A nanobody against the Muldoonvirus valyl-tRNA synthetase modifier

A single tyrosine lies among leucines on a largely helical face of the valyl-tRNA synthetase modifier from Muldoonvirus. Acidic side chains and a proline-bearing loop border this greasy patch, which a nanobody approaches with its three binding loops, CDR1 to CDR3. All structures and changes in binding described here come from computation, and none has been measured.

The target sequence, possibly one domain of the protein, is: MVKIVLGTILGLSLAMPATAKIYDPVMEENLKIARMFCVENSDCVNLLALELDDAYRKGKRLQGSDRPWNLNVNRQTKELTTLCDTAPNKQVCNVYRMKLLERFIEGLDGL

The starting nanobody is: EVQLVESGGGTVQPGGSLRLSCEVSGTIFRRNPLGWDRQAPGKQRELVATISRGGNTYYADSVKGRFAISRDKDKNTVYLEMNNLKPEDTAVYYCDVKWPDLGTGYVSSSWGQGTQVTVSS

Computed backbone of the complex, before any changes:
Amino acid sequence: MVKIVLGTILGLSLAMPATAKIYDPVMEENLKIARMFCVENSDCVNLLALELDDAYRKGKRLQGSDRPWNLNVNRQTKELTTLCDTAPNKQVCNVYRMKLLERFIEGLDGL
Amino acid sequence: EVQLVESGGGTVQPGGSLRLSCEVSGTIFRRNPLGWDRQAPGKQRELVATISRGGNTYYADSVKGRFAISRDKDKNTVYLEMNNLKPEDTAVYYCDVKWPDLGTGYVSSSWGQGTQVTVSS
């Protein structure tokens, strides 16, 4: 079942059909980040948003754990160290790697 | 060093089913998004399906509802279940690593020969 969570949109005419969709603010933020990285390409946006979602959720699951914050970040950094070893464009891949790490940290911090 | 080995193709009649398999080197399997592309003769290579590191799936519109991507971490294997096959699904299918590409799309890196799927009417 798809739920619509109507966000606050000032001044919008609301003659829209009553189709339920699930609003996910974490996924909406993933999509915003992805659109800044993937200019006008829906496959790029969707693929990156999925990887960002995984990174955020991984960090979120570690929120409030007994493990120190810096240890969590260091372990995630080590896990991502070889991500780009086989990438066709290592410079672009390194930007992607940093976005994944940033999103993990946002999840870890509860943002 | 990197190995992605496709298998499971064959010839089927329209409406038939196939399961493709891709054995993946252990380091790639655990750290990268994986997927399937296909290429028919004289056509551009196109995305079919992707599975993220976290298990989320993404499909091309042309295969949604008919194909299912999955993986088995114990076997380092990615699968593509193909159901209700149509003649337009005829192509070489490639297992690959997916990368978002800045400004233009995604990039797929494949190292195998692919596996032929033929749907003959």

Numbering runs sequentially along each chain and follows no antibody scheme. Mutated residues always belong to the nanobody, and the residues they touch to the target. Each step is compared with the working design, the best so far.

The first step puts glutamine in place of Asn56, which rests on the target's Leu50 from CDR2, and isoleucine in place of Leu102, which lies against Phe37 and Val92 from CDR3. Predicted affinity increases, and both mutations enter the working design. Gln56 keeps Leu50 and adds hydrogen bonds to Asp53 and Asp54, while Ile102 holds only Val92. Glutamine's extra methylene plausibly brings its amide within reach of the acids.

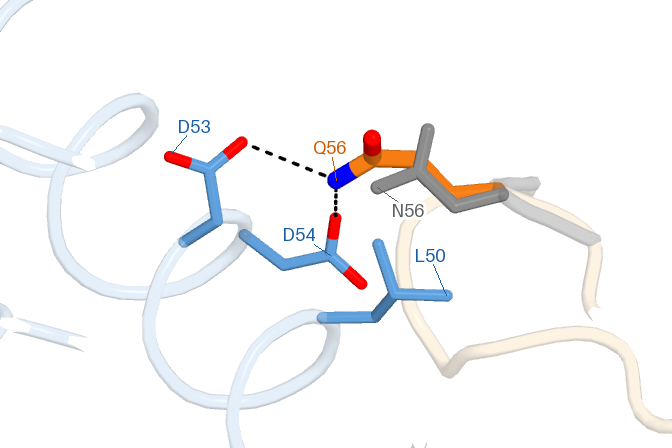
Glutamine in place of Asn56 beside Leu50, Asp53 and Asp54, with the old side chain gray, the new one orange and target residues blue. Each close-up shows one of several predicted models, with close polar atoms joined by dashes; the description keeps to bonds found in a majority of the models.

Next, in CDR3, come leucine in place of Thr104, whose backbone hydrogen-bonds to Asn41, and tyrosine in place of Ser109, which grazes Pro88. Predicted affinity decreases, so neither stays. Tyr109 settles against Pro88, but Leu104 finds no lasting partner, and the added ring apparently cannot repay the lost bond.

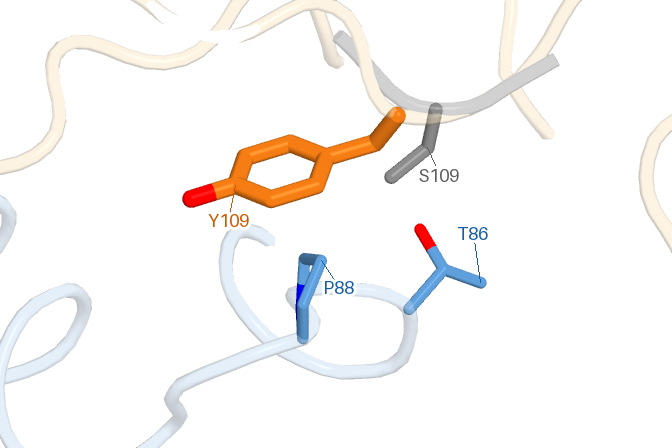
Tyrosine in place of Ser109, with the target's Thr86 and Pro88.

Tyr58 of CDR2 hydrogen-bonds to Asp43 and lies against it and Asn46, while Val107 of CDR3 covers Pro88. With arginine in place of Tyr58 and serine in place of Val107, predicted affinity decreases sharply, and the pair is dropped. The nanobody shifts, Arg58 meets Asn46 and Leu50 without pairing with Asp43, and Ser107 only brushes Pro88. Two well-fitted surfaces have probably been lost together.

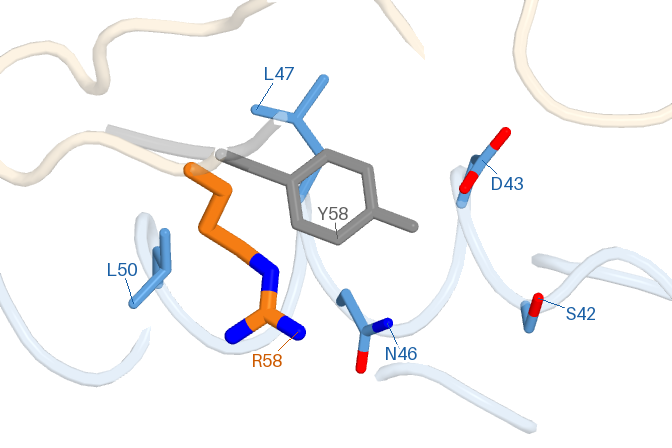
Arginine in place of Tyr58, near the target's Asp43, Asn46, Leu47 and Leu50.

Another step tries leucine in place of Gly103, which skims Phe37 and Val39, and lysine in place of Gly105, which skims Cys38, Asn41 and Cys44. The result is a decrease in predicted affinity, and the working design stands. In a shifted pose, the nanobody's Ser109 gains Pro88, but neither new side chain takes hold. CDR3 may need the flexibility of at least one of these glycines.

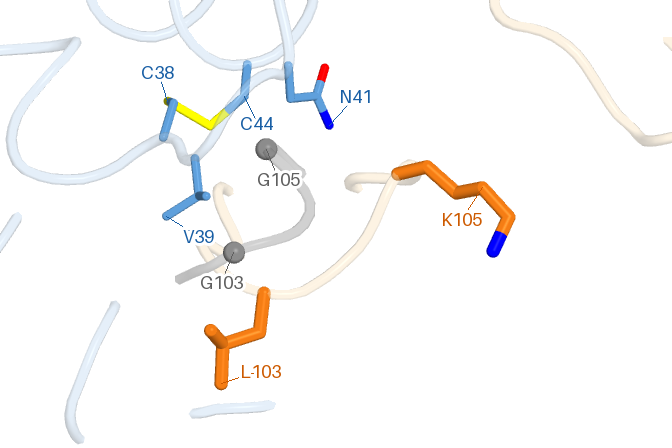
Leucine in place of Gly103 and lysine in place of Gly105, with the target's Cys38, Val39, Asn41 and Cys44.

Also in CDR3, arginine goes in place of Asp101, loosely near Phe37, Asn89 and Val92, and phenylalanine in place of Tyr106, which leans on Asp43 and Leu47. Predicted affinity decreases, and both are discarded. Arg101 merely grazes Val92, and Phe106 trades Asp43 for Leu48. The nanobody's Pro100 loses Leu48 and its Val2 loses Thr86, suggesting that packing is redistributed without being strengthened.

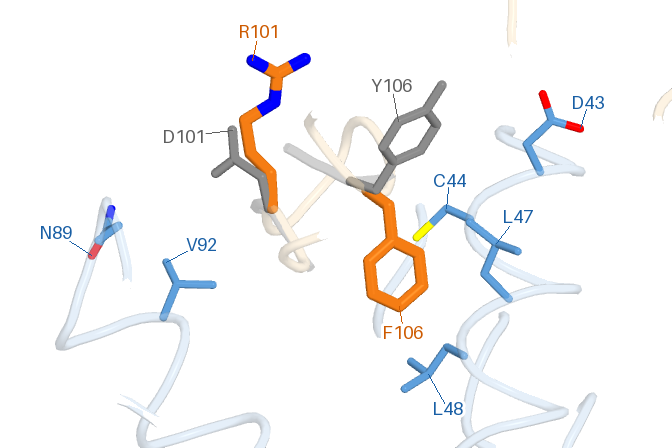
Phenylalanine in place of Tyr106 and arginine in place of Asp101, with the target's Asp43, Leu47, Leu48, Asn89 and Val92.

In CDR2, the backbone of Gly54 hydrogen-bonds to the target's Asp54, and Thr57 lightly touches Leu50. Proline in place of Gly54 and leucine in place of Thr57 bring a large decrease in predicted affinity and are rejected. No reliable pose emerges. Proline lacks an amide hydrogen and restricts the backbone, either of which could upset this turn.

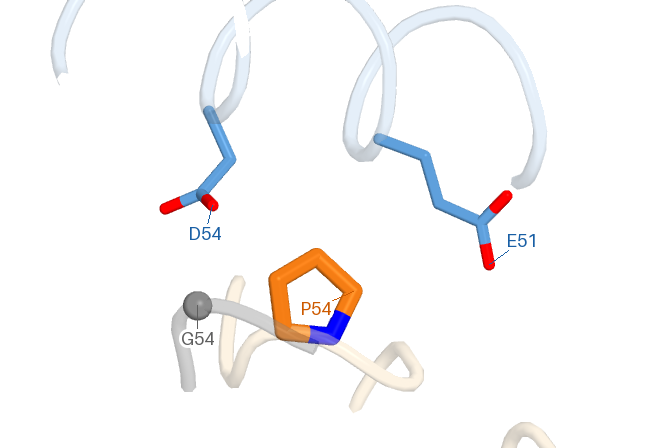
Proline in place of Gly54, with the target's Glu51 and Asp54.

Trp99 of CDR3 spreads across Thr86, Ala87, Pro88 and Cys93. Isoleucine in place of Trp99 is paired with serine in place of Thr104, the partner of Asn41. Predicted affinity decreases, leaving the working design as it is. The pose moves, Ile99 retains only Ala87, and Ser104 loses the hydrogen bond. A compact side chain seems unable to cover what the broad indole covers.

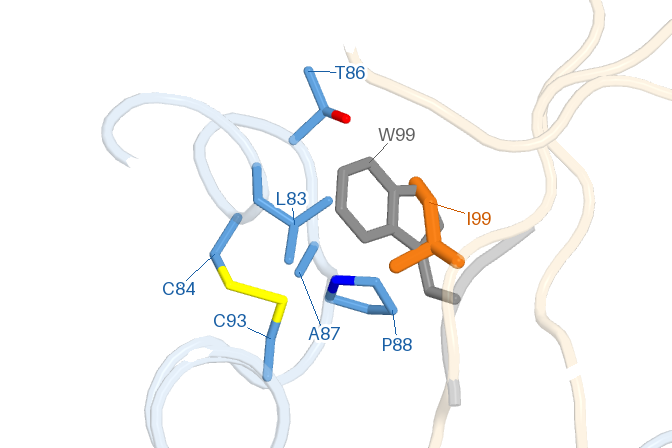
Isoleucine in place of Trp99, with the target's Thr86, Ala87, Pro88 and Cys93.

The following step places isoleucine in place of Pro33, which presses on Glu51 from CDR1, and lysine in place of Gly54, the partner of Asp54. Predicted affinity decreases steeply, and neither is kept. The complex cannot be modelled with confidence, so contacts offer no explanation, though proline and glycine both commonly set the shape of a loop.

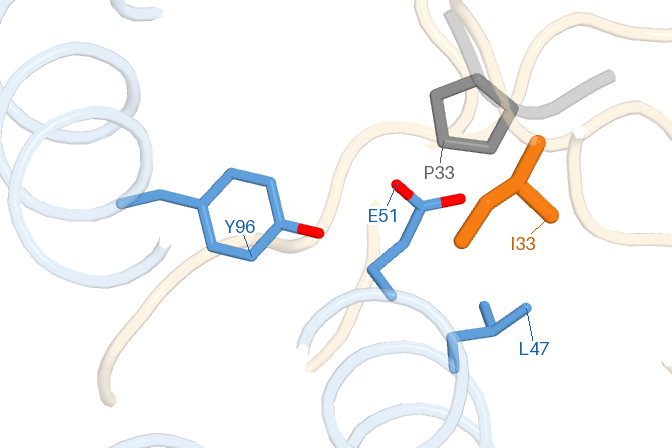
Isoleucine in place of Pro33, with the target's Leu47, Glu51 and Tyr96.

Thr50 of CDR2 sits on the target's Leu47, and Ser52 hydrogen-bonds to Asp54. With isoleucine in place of Thr50 and lysine in place of Ser52, predicted affinity decreases greatly, and both are set aside. The pose is again uncertain. Lysine suits the nearby acids in charge, but it may be too long for the space.

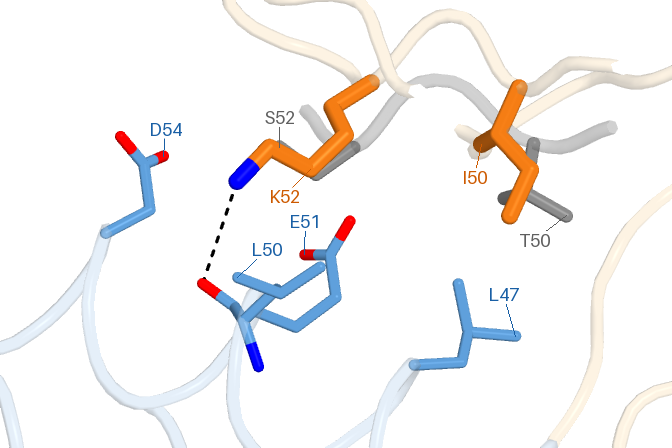
Lysine in place of Ser52 and isoleucine in place of Thr50, with the target's Leu47, Leu50, Glu51 and Asp54.

Leucine in place of Gly103, at the edge of Phe37 and Val39, now returns with lysine in place of Ser109, which grazes Pro88. Predicted affinity increases greatly, and both join the working design. Leu103 has no steady contact and Lys109 only brushes Thr86, so their own contacts do not explain the gain. The nanobody shifts, its Val2 and Ile102 lose their packing, and Trp99 gains a hydrogen bond to the backbone of the target's Leu83. A reseated CDR3 may be the cause. Since Leu103 fares differently alongside Lys105, its partner evidently matters.

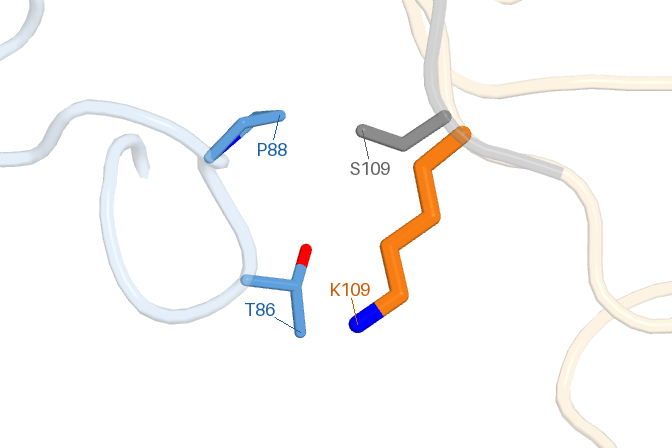
Lysine in place of Ser109, with the target's Thr86 and Pro88.

Back in CDR2, lysine in place of Gly54 accompanies methionine in place of Gly55. The first glycine bonds to Asp54, and the second just reaches it. A large decrease in predicted affinity follows, and both glycines stay. No dependable pose is found, perhaps because the turn needs backbone angles that glycine adopts most easily.

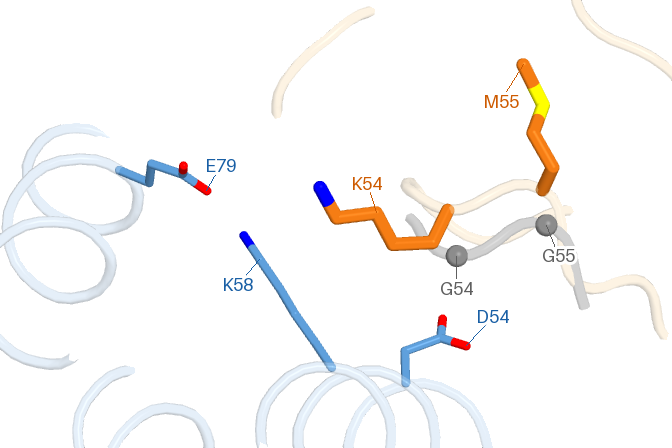
Lysine in place of Gly54 and methionine in place of Gly55, with the target's Asp54, Lys58 and Glu79.

Pro100 of CDR3 nestles among the target's Leu47, Leu48 and Tyr96. Isoleucine in place of Pro100, with isoleucine in place of Thr57 at the fringe of Leu50, decreases predicted affinity sharply. The variant has no trustworthy pose and is dropped. Isoleucine is amply hydrophobic, so the proline ring's shape or rigidity may be what counts.

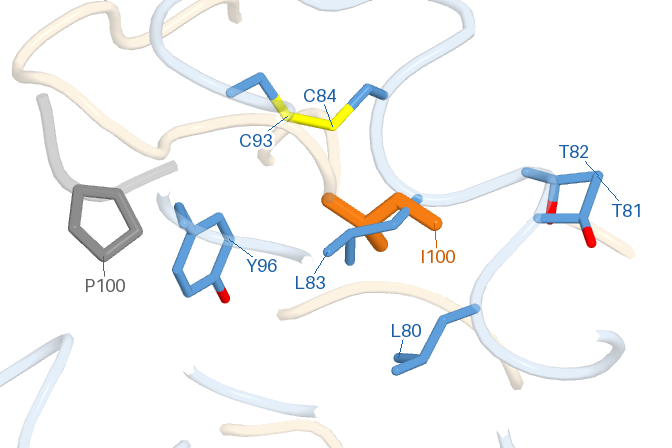
Isoleucine in place of Pro100, overlaid on the working design's pose, with the target's Leu80, Leu83, Cys93 and Tyr96.

Then come isoleucine in place of Gln56, which touches Leu50 and bonds to Asp53 and Asp54, and methionine in place of Thr57, again marginally on Leu50. Predicted affinity decreases markedly, and neither is retained. Ile56 lies against Leu50 and Asp54 without hydrogen bonding, Met57 finds no partner, and the nanobody's Gly54 loses its bond. Hydrocarbon is probably a poor cover for these carboxylates.

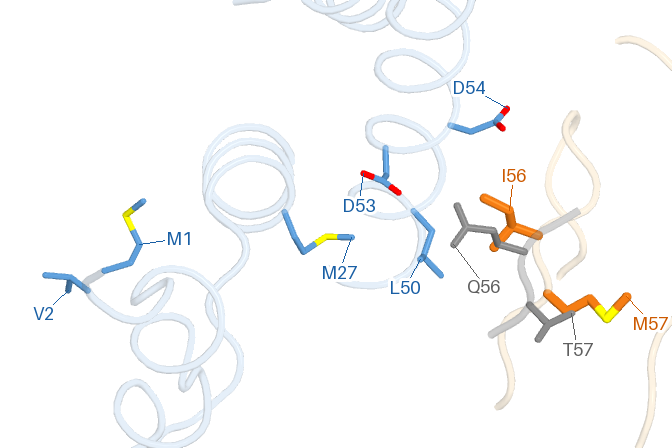
Isoleucine in place of Gln56 and methionine in place of Thr57, with the target's Leu50, Asp53 and Asp54.

Asn32 of CDR1 hydrogen-bonds to the backbone of Leu83. Tryptophan in place of Asn32 is combined with tyrosine in place of Gly54, still bonded to Asp54. Predicted affinity decreases steeply, and the pair is abandoned. With the pose unresolved, crowding by two large rings is only a likely explanation.

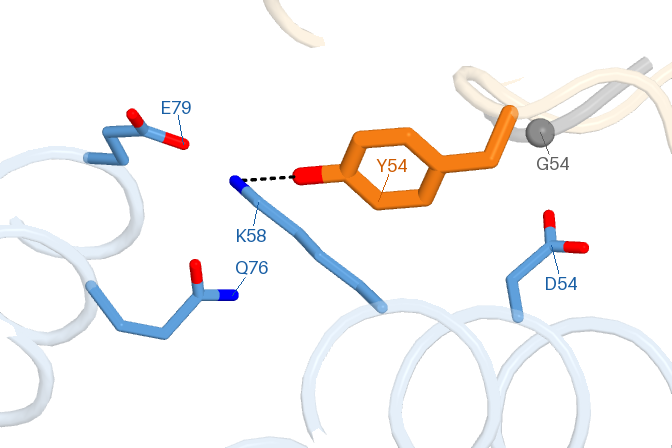
Tyrosine in place of Gly54, with the target's Asp54, Lys58, Gln76 and Glu79.

A further step has alanine in place of Ser52, which bonds to Asp54, and isoleucine in place of Tyr106, which rests on Asp43 and Leu47. Predicted affinity increases, and the working design takes both. Ala52 meets Leu50, and Ile106 adds Cys44 to the old contacts. The nanobody's Pro33 gains Leu47 and its Ile102 regains Val92. Closer nonpolar packing seems to outweigh the loss of three hydrogen bonds to Asp54 and the approach of the nanobody's Arg53 to the target's like-charged Lys58.

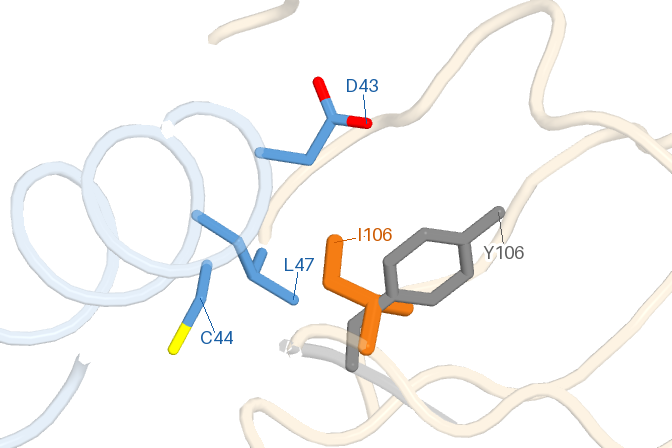
Isoleucine in place of Tyr106, with the target's Asp43, Cys44 and Leu47.

Gly54 now only skims Glu51 and Asp54, while Trp99 bonds to Leu83 and covers Thr86, Ala87, Pro88, Cys93 and Tyr96. With glutamate in place of Gly54 and glycine in place of Trp99, predicted affinity decreases greatly, and both are rejected. In a shifted pose, Glu54 forms salt bridges with Lys58 and Arg61 but nears Glu79. Gly99 holds nothing, and the nanobody's Asn32 and Arg53 lose hydrogen bonds. New ion pairs apparently cannot make up for so much lost contact.

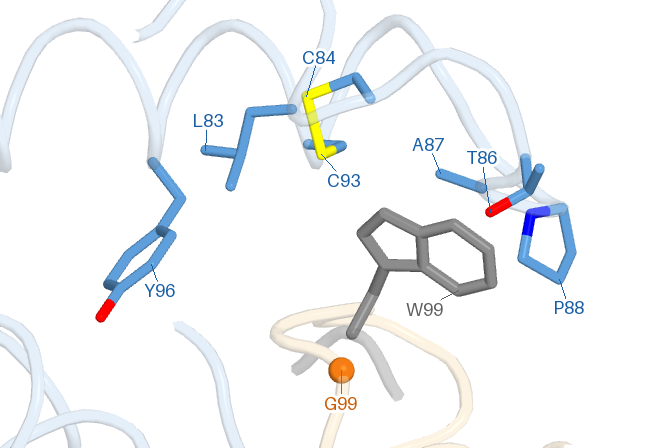
Glycine in place of Trp99, with the target's Leu83, Thr86, Pro88, Cys93 and Tyr96.

Leucine in place of Pro100, on Leu47, Leu48 and Tyr96, is tried with glutamate in place of Ile106, on Asp43, Cys44 and Leu47. The decrease in predicted affinity is large, and neither is carried forward. Leu100 keeps the proline's partners and adds Cys44, but Glu106 scarcely touches the target, perhaps repelled by Asp43. The pose shifts, and the nanobody's Asn32 and Trp99 both lose their bonds to Leu83.

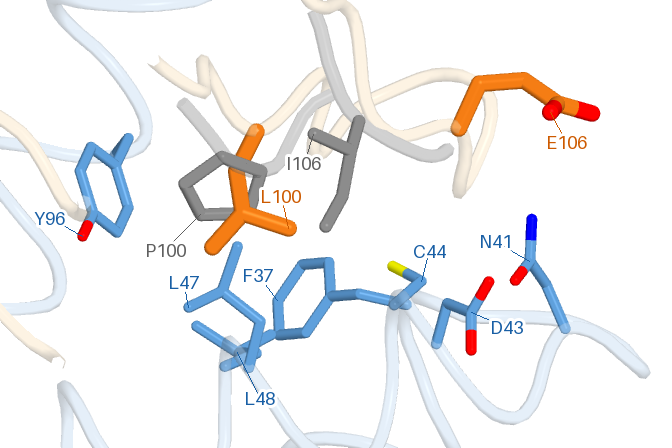
Leucine in place of Pro100 and glutamate in place of Ile106, with the target's Asp43, Cys44, Leu47, Leu48 and Tyr96.

Pro33 now touches both Leu47 and Glu51, and Ile102 both Phe37 and Val92. Glutamate in place of Pro33 and leucine in place of Ile102 decrease predicted affinity sharply and are discarded. No convincing pose appears. Because the starting design accommodates Leu102, suspicion falls on removing the proline and setting an acid beside the target's Glu51.

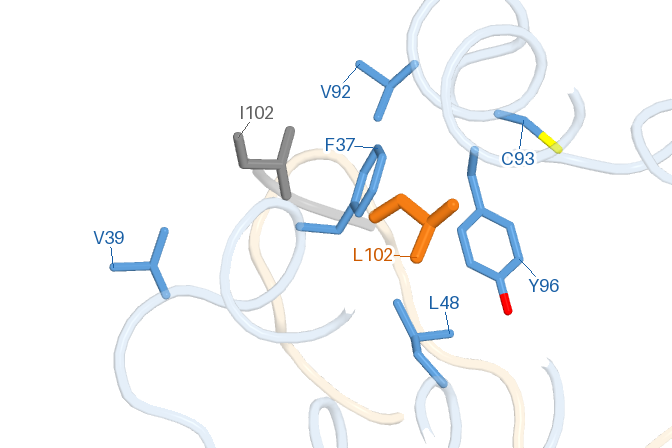
Leucine in place of Ile102, with the target's Phe37, Val39, Leu48 and Val92.

Lysine in place of Gly54, near Glu51 and Asp54, is next joined by serine in place of Trp99, which spans Leu83 to Tyr96. Predicted affinity decreases steeply, and the working design is unchanged. The pose cannot be placed reliably. Every earlier replacement at either position also accompanies a decrease, so both may contribute.

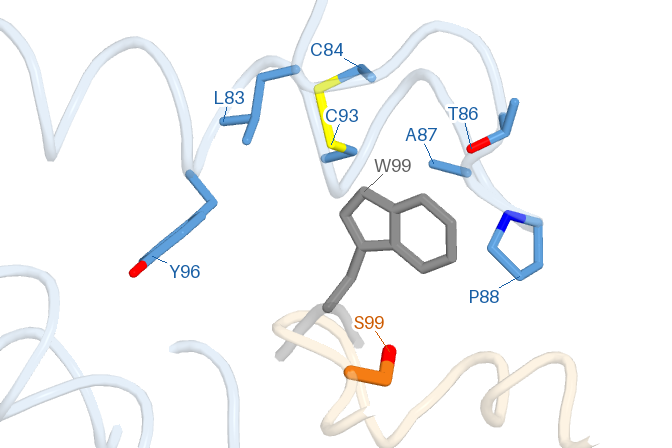
Serine in place of Trp99, with the target's Leu83, Thr86, Pro88, Cys93 and Tyr96.

The best design overall carries Ala52, Gln56, Ile102, Leu103, Ile106 and Lys109. Its predicted affinity is far above that of the start, and its interface is modelled with confidence. In that model, Leu103 reaches the target's Val92 and Lys109 hydrogen-bonds to the backbone of Thr86.

Its sequence is: EVQLVESGGGTVQPGGSLRLSCEVSGTIFRRNPLGWDRQAPGKQRELVATIARGGQTYYADSVKGRFAISRDKDKNTVYLEMNNLKPEDTAVYYCDVKWPDILTGIVSKSWGQGTQVTVSS

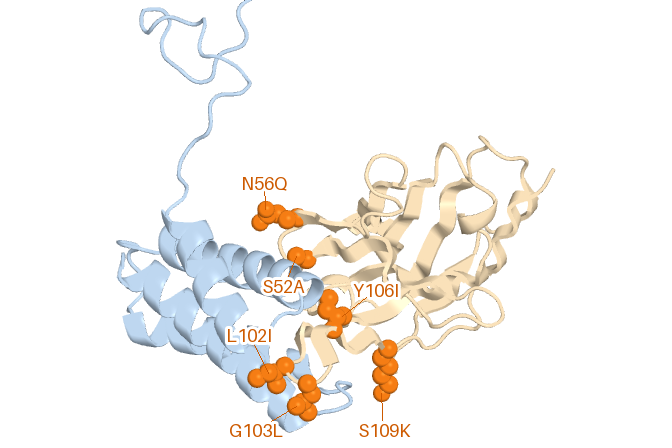
The whole final complex, with the target pale blue, the nanobody pale orange and side chains that differ from the start as orange spheres.

The predictions favor a binder centered on CDR3, although paired mutations leave individual contributions uncertain. It has a broad tryptophan at 99 against the target's Thr86 to Pro88, and a proline at 100 among Leu47, Leu48 and Tyr96. Branched hydrocarbons at 102, 106 and 107 cover Val92, Leu47 and Pro88, supported by leucine at 103 together with lysine at 109. In the other loops, the favored residues are a small side chain at 52 against Leu50, glutamine at 56 for Asp53, tyrosine at 58 for Asp43, and asparagine at 32 for the backbone of Leu83. The predictions weigh against shrinking the binder's Trp99, replacing its Pro33, Gly54 or Pro100, putting larger hydrophobic residues at 57, and setting acids beside the target's Asp43 or Glu51.